Antibody substitutions against a multi-ubiquitin domain-containing protein

The starting design is an antibody Fv set against a multi-ubiquitin domain-containing protein from Actinomycetes. All structures and changes in binding described here are predictions, not measurements.

Target sequence: MSNTISADQADSRAASAGKPQRSYEIAVNGELSEVQNERMTFDQVVAIAYPVPPGPDTVYTVTFRGAKGRHHEGELAAGESVIVKKKGTAFDVTPTGKS

Starting design: VH: EVKLVESGEGLVKPGGSLKLSCAASGFALSSSSMSWVRQTPEKRLDWVAYISFSGRSTYYADTVKGRFTISRDNARNTLYLQMSSLKSEDTAMYYCTRYVFGPNGWVMDVWGTGTTVTVSS VL: DIVMTQSQKFMSTSVGDRVSVTCKASQNVGNDLAWYQQKSGQSPKVVIYSASYRASGVPDRFTGSGSGTDFTLTISNVQSEDLAEYFCHQDDDDIETFGGGTKLEIK

Heavy-chain residues carry the prefix H:, light-chain residues L:, and target residues none. Numbering is sequential along each chain, rather than by an antibody scheme.

In the starting model, H:S33 and H:Y50 hydrogen-bond to E25, and H:S54 to E34. In CDR-H3, H:F101 and H:W106 lie against A27 and L32. The light chain supplies negative charge, with L:D32 pairing with K85, L:D91 with K87, L:D94 with K68, and L:E96 with K86 and K87. Each mutant is made from, and compared with, the best design so far, called the parent sequence.

1. Problem: Is complex formation predicted to be favoured or disfavoured by H:S52T? Solution: Neither, so the parent sequence stays. This CDR-H2 serine rests against E25. Threonine keeps that contact and adds a hydrogen bond to E34, but the extra bond brings no evident benefit.

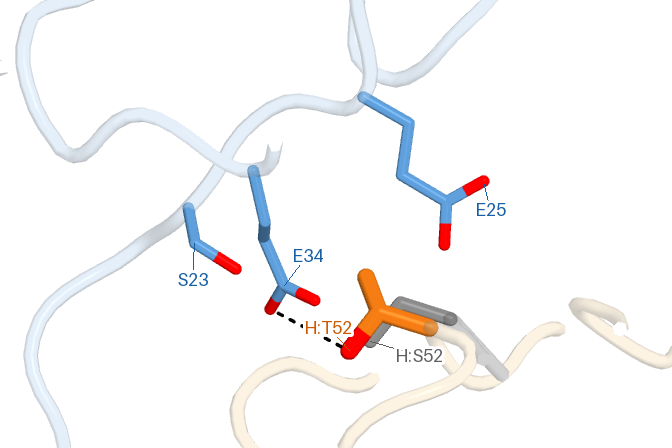
H:S52T near S23, E25 and E34, with the old side chain gray, the new one orange and target residues blue. In every panel, a dashed line is a polar contact in that particular model; the text counts only contacts that most of the models share.

2. Problem: With H:Y59T, would the binder be expected to hold the target more firmly? Solution: No, less firmly. The CDR-H2 tyrosine lies against R22 and K86, whereas threonine only grazes K86, and L:D94 loses a hydrogen bond to the K86 backbone. The ring probably gives these long side chains a surface that threonine is too small to offer.

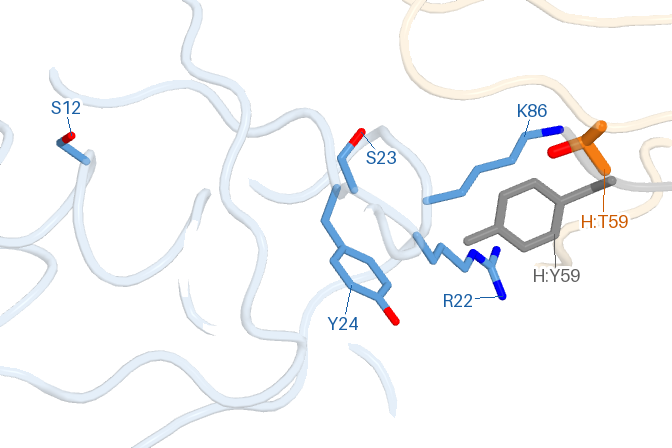
H:Y59T with R22, S23, Y24 and K86.

3. Problem: Is L:D32W/L:I95Y worth pursuing for binding? Solution: No, it is predicted to bind worse. In CDR-L1, tryptophan trades the salt bridge with K85 for contact with G66 and G88. Neither residue at L:95 touches the target steadily. The lost charge pair is a plausible cause, though the substitutions are not tested separately.

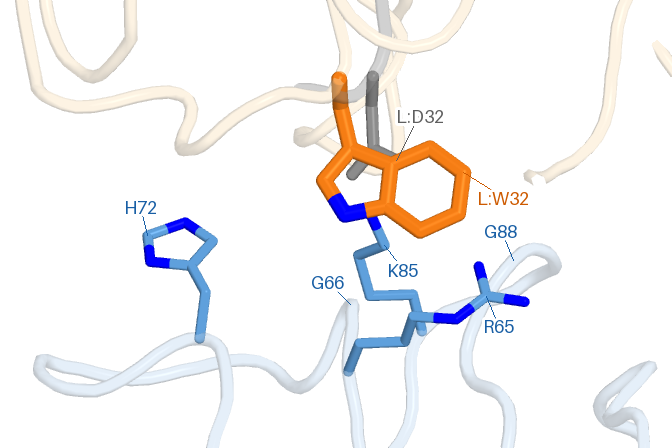
L:D32W with G66, K85 and G88.

4. Problem: Is H:G55F/L:D92E a predicted gain or loss for binding? Solution: Seemingly a large loss. In CDR-L3, the longer glutamate stays against H72 but hydrogen-bonds to the G69 backbone instead of the histidine. H:55 makes no steady contact before or after. These changes hardly explain so large a drop, although replacing a glycine could strain CDR-H2.

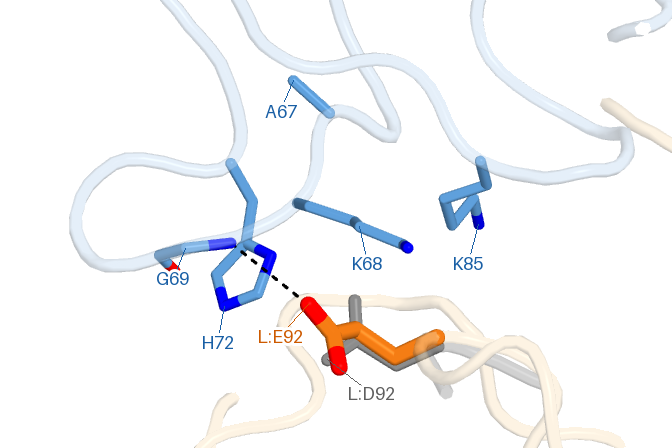
L:D92E with K68, G69 and H72.

5. Problem: Does H:Y59T/L:G30I favour or disfavour the modelled complex? Solution: Neither, and the parent sequence stays. Threonine again gives up most of the tyrosine's contact, while isoleucine in CDR-L1 settles against H72, which glycine scarcely reaches. Since H:Y59T alone is a predicted loss, L:G30I appears to compensate, perhaps by covering the histidine.

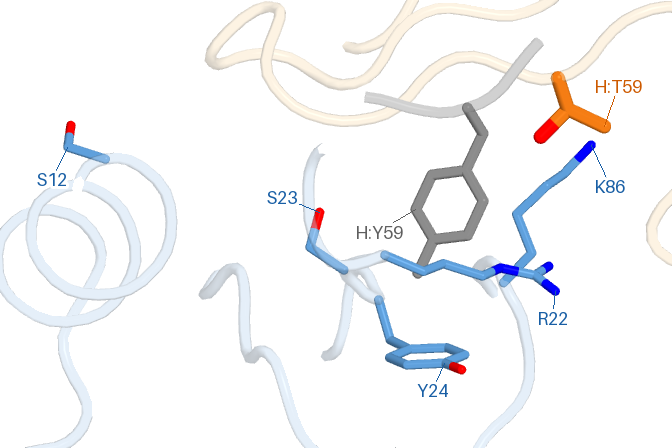
H:Y59T in the double mutant, with R22, S23 and K86.

6. Problem: Would H:S33A/L:D94G give a firmer predicted hold? Solution: No, a weaker one. Alanine in CDR-H1 cannot make serine's hydrogen bond to E25. Glycine in CDR-L3 loses the salt bridge to K68 and the hydrogen bonds with K86, and the binder shifts on the target. Either substitution could be responsible.

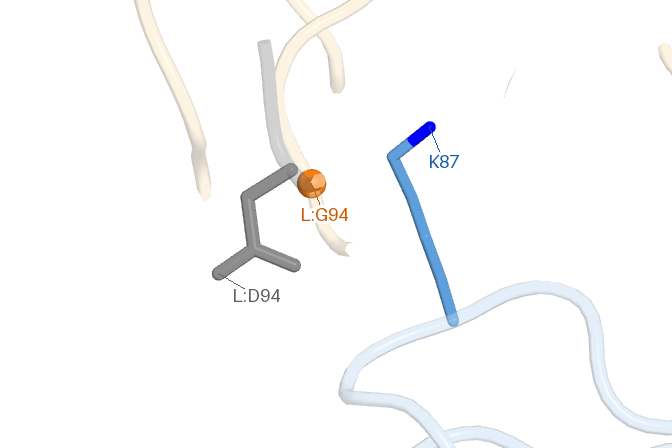
L:D94G near K87, with the old binder laid onto the new pose.

7. Problem: Do the predictions make H:Y99R worth pursuing? Solution: No, it binds worse in the model. The CDR-H3 tyrosine rests against K87, and arginine puts a positive charge beside that lysine. The pose moves and H:F101 leaves L32. Repulsion and loss of the ring may both contribute.

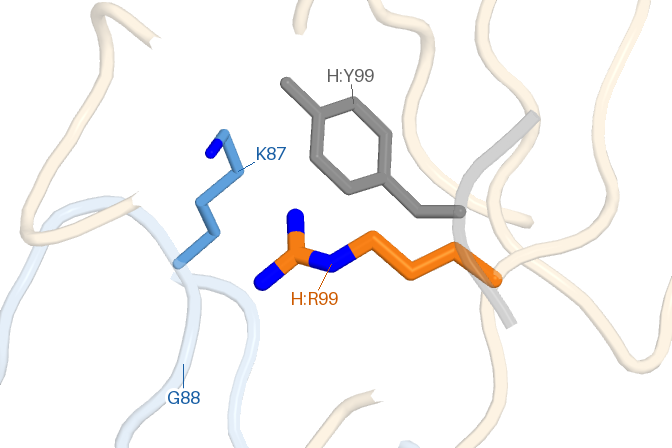
H:Y99R with K87 and G88.

8. Problem: Is H:S52Y/L:D94W a gain or a loss in computed binding? Solution: Seemingly a loss. Tyrosine reaches beyond E25 to hydrogen-bond with the S23 and K86 backbones. Tryptophan lies against R22, Y24 and K86 but forfeits the K68 salt bridge. The binder shifts, and H:Y50, H:S57 and H:Y59 lose contacts, so the new bulk may be displacing useful interactions.

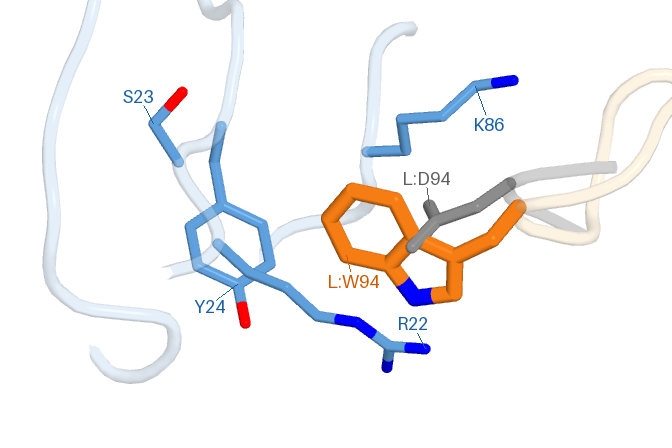
L:D94W with R22, Y24 and K86, the old binder laid onto the new pose.

9. Problem: Is complex formation expected to be favoured or disfavoured by H:Y50L/L:D94E? Solution: Strongly disfavoured. Leucine in CDR-H2 still meets K87 but loses K86 and has no hydroxyl for E25. Glutamate keeps the negative charge at L:94, yet pairs with R22 instead of K68. Both side chains' reach may matter, and their effects cannot be separated here.

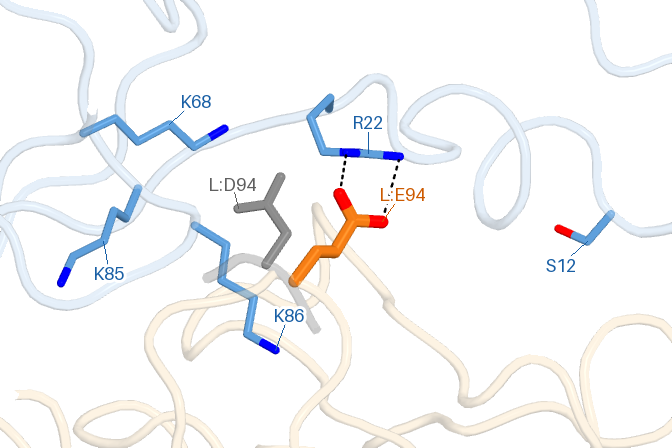
L:D94E with R22, K68 and K86.

10. Problem: With L:D94G alone, would the modelled binder hold on more firmly? Solution: No, less firmly. The K68 salt bridge and K86 hydrogen bonds disappear, the pose shifts, and glycine only brushes K86 and K87. This substitution could therefore account for the loss in mutant 6, leaving the effect of H:S33A unknown.

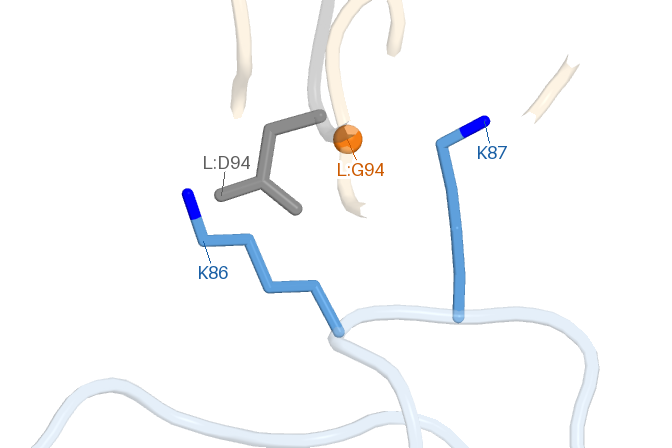
L:D94G with K86 and K87, the old binder laid onto the new pose.

11. Problem: Is H:W106R worth pursuing for binding? Solution: Yes, it is predicted to bind better and becomes the parent sequence. Tryptophan spans I26, A27, L32, K87 and G88, while arginine keeps only K87 and G88 and brings like charges together. The binder shifts, with H:F53 gaining L32 and S33 and H:R56 meeting E34. Similar shifts accompany predicted losses above, so the contacts do not explain this gain.

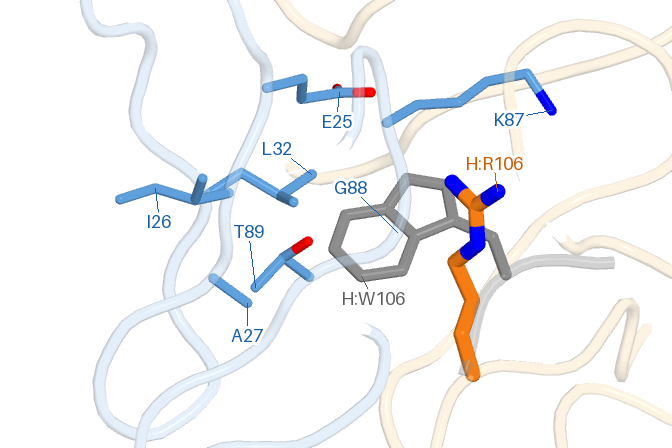
H:W106R with I26, A27, L32, K87 and G88.

12. Problem: Is H:Y59R a predicted gain or loss? Solution: Seemingly a large loss. In the new pose, the tyrosine lies against K86 and K87. Arginine keeps only K86, placing positive charge beside it, and L:D94 loses its packing against that lysine. Together with the threonine result, this suggests a preference for a large, uncharged ring.

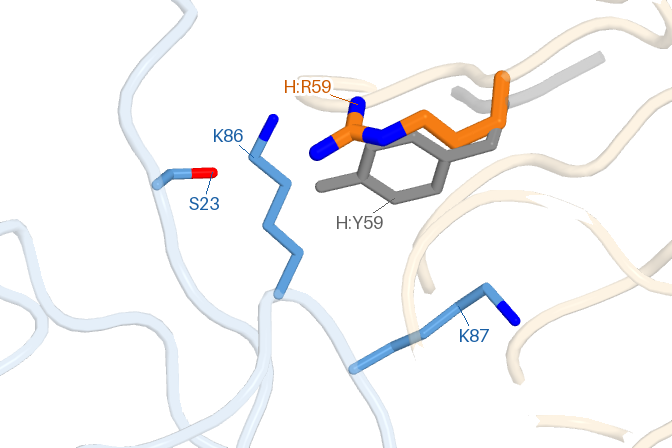
H:Y59R with S23, K86 and K87.

13. Problem: Does L:G30Y favour or disfavour the computed complex? Solution: It favours it, and this mutant becomes the parent sequence. Tyrosine rests against H72, where glycine offers almost nothing. L:D32 gains a hydrogen bond to H72 and L:D92 a salt bridge to K85, although backbone-mediated bonds with R65 and K86 go. As with isoleucine, covering H72 seems useful.

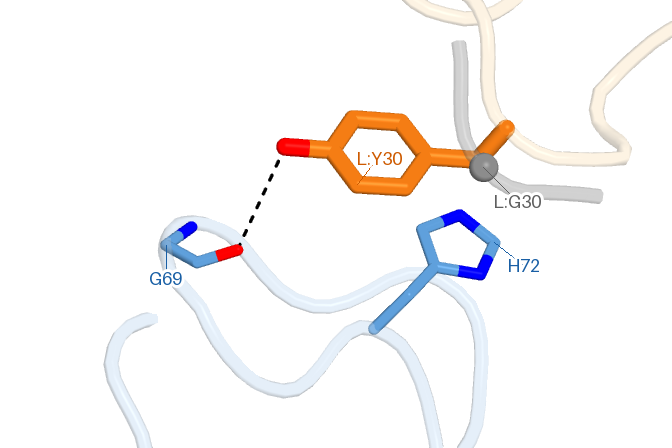
L:G30Y with G69 and H72.

14. Problem: Would H:R106N be expected to tighten the hold? Solution: No, it loosens it. Asparagine removes the like charge and hydrogen-bonds to K87, which looks attractive locally. However, the binder shifts, H:Y59 leaves K87, and L:D92 loses its salt bridge to K85. Arginine's advantage may lie in the arrangement it supports across the interface.

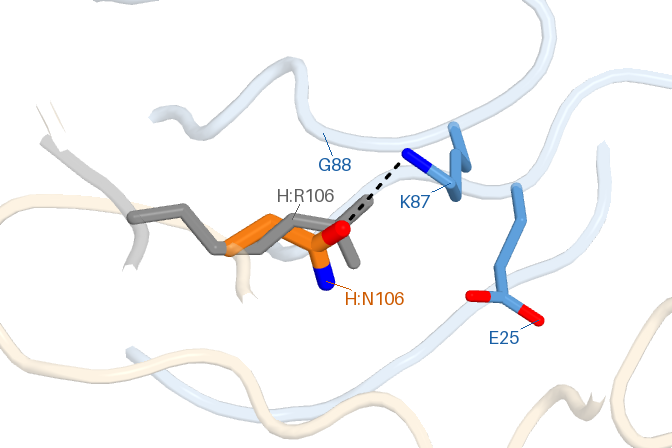
H:R106N with E25, K87 and G88.

15. Problem: Is H:S54T/H:S57P worth pursuing? Solution: No, its predicted binding is worse. In CDR-H2, threonine keeps the hydrogen bond to E34 and adds packing, while proline sits closer against S23 than serine does. Neighbouring H:S52 switches its hydrogen bond from E34 to E25. The contacts give no clear cause, though proline may constrain the loop unhelpfully.

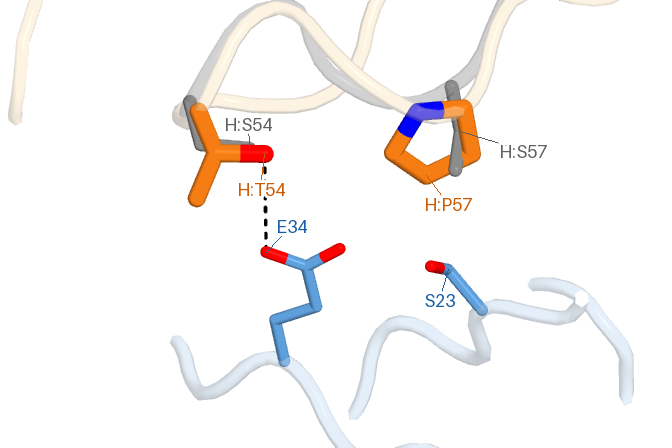
H:S54T/H:S57P with S23 and E34.

16. Problem: Is H:F101Y/H:N104Y a gain or a loss in the model? Solution: Seemingly a gain, and both CDR-H3 substitutions enter the parent sequence. H:Y101 covers A27, L32, G88 and A90 just as phenylalanine does, and H:104 only skims R65 before and after. The unchanged contacts neither explain the gain nor assign it to either substitution.

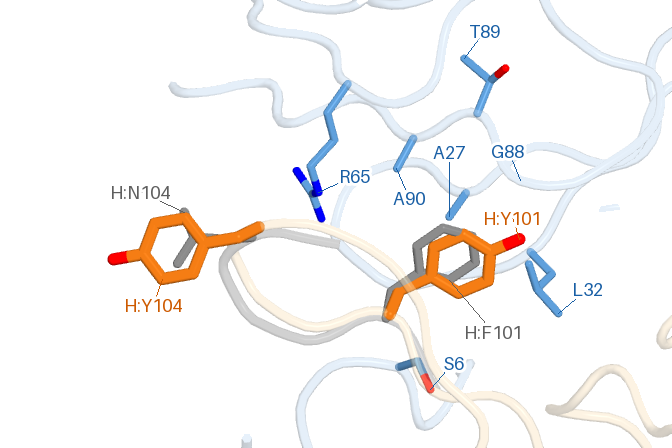
H:F101Y/H:N104Y with A27, L32, R65, G88 and A90, the old binder laid onto the new pose.

17. Problem: Is complex formation predicted to be favoured or disfavoured by H:Y50R/H:F53I? Solution: Strongly disfavoured. In the parent sequence, H:Y50 hydrogen-bonds to E25 and rests against K87, while H:F53 covers E25, L32, S33 and E34. The mutant cannot be placed reliably on the target, so its contacts are unknown. Removing both rings and adding positive charge near K87 may undermine this part of the interface.

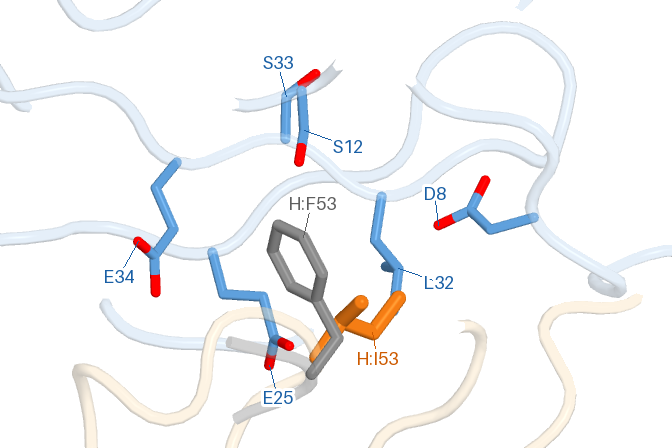
H:F53I with E25, L32, S33 and E34, the mutant laid onto the earlier design's pose.

The best design overall is mutant 16, carrying H:F101Y/H:N104Y/H:W106R/L:G30Y. It is predicted to bind far better than the starting design, and its interface is modelled with confidence.

Final design: VH: EVKLVESGEGLVKPGGSLKLSCAASGFALSSSSMSWVRQTPEKRLDWVAYISFSGRSTYYADTVKGRFTISRDNARNTLYLQMSSLKSEDTAMYYCTRYVYGPYGRVMDVWGTGTTVTVSS VL: DIVMTQSQKFMSTSVGDRVSVTCKASQNVYNDLAWYQQKSGQSPKVVIYSASYRASGVPDRFTGSGSGTDFTLTISNVQSEDLAEYFCHQDDDDIETFGGGTKLEIK

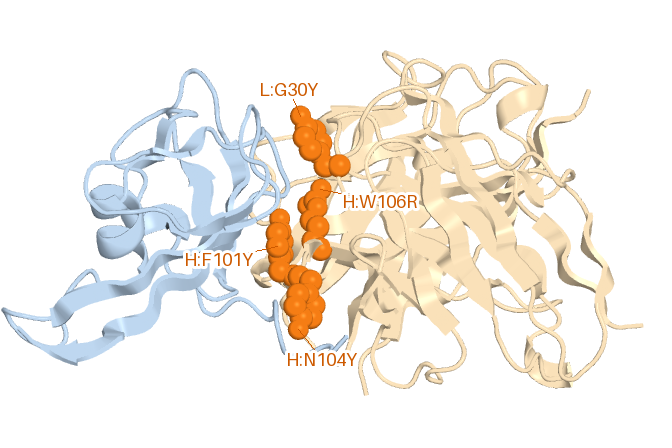
The whole final complex, with the target pale blue, the binder pale orange and side chains that differ from the start as orange spheres.

Against this target, the predictions favour an acidic light chain facing K85, K86 and K87. The final model uses L:D32, L:D91, L:D92, L:D94 and L:E96 there, with the most direct evidence for keeping L:D94. They also favour a sizeable side chain at L:30 against H72, an uncharged ring at H:59 beside the lysines, and arginine over tryptophan or asparagine at H:106.

On the strands, the favoured design offers E25 and E34 hydroxyls from H:S33, H:Y50, H:S52 and H:S54, and sets the rings of H:F53 and H:Y101 around L32. Tyrosines at H:101 and H:104 are supported only as a pair.

The predictions argue against arginine at H:59 or H:99 and against stripping the side chain from L:94. Combinations that replace H:Y50 or H:G55 fare especially poorly, though neither position is tested alone. Extra contact or a tidier local charge match does not by itself mean better predicted binding, so each substitution is best judged across the whole interface.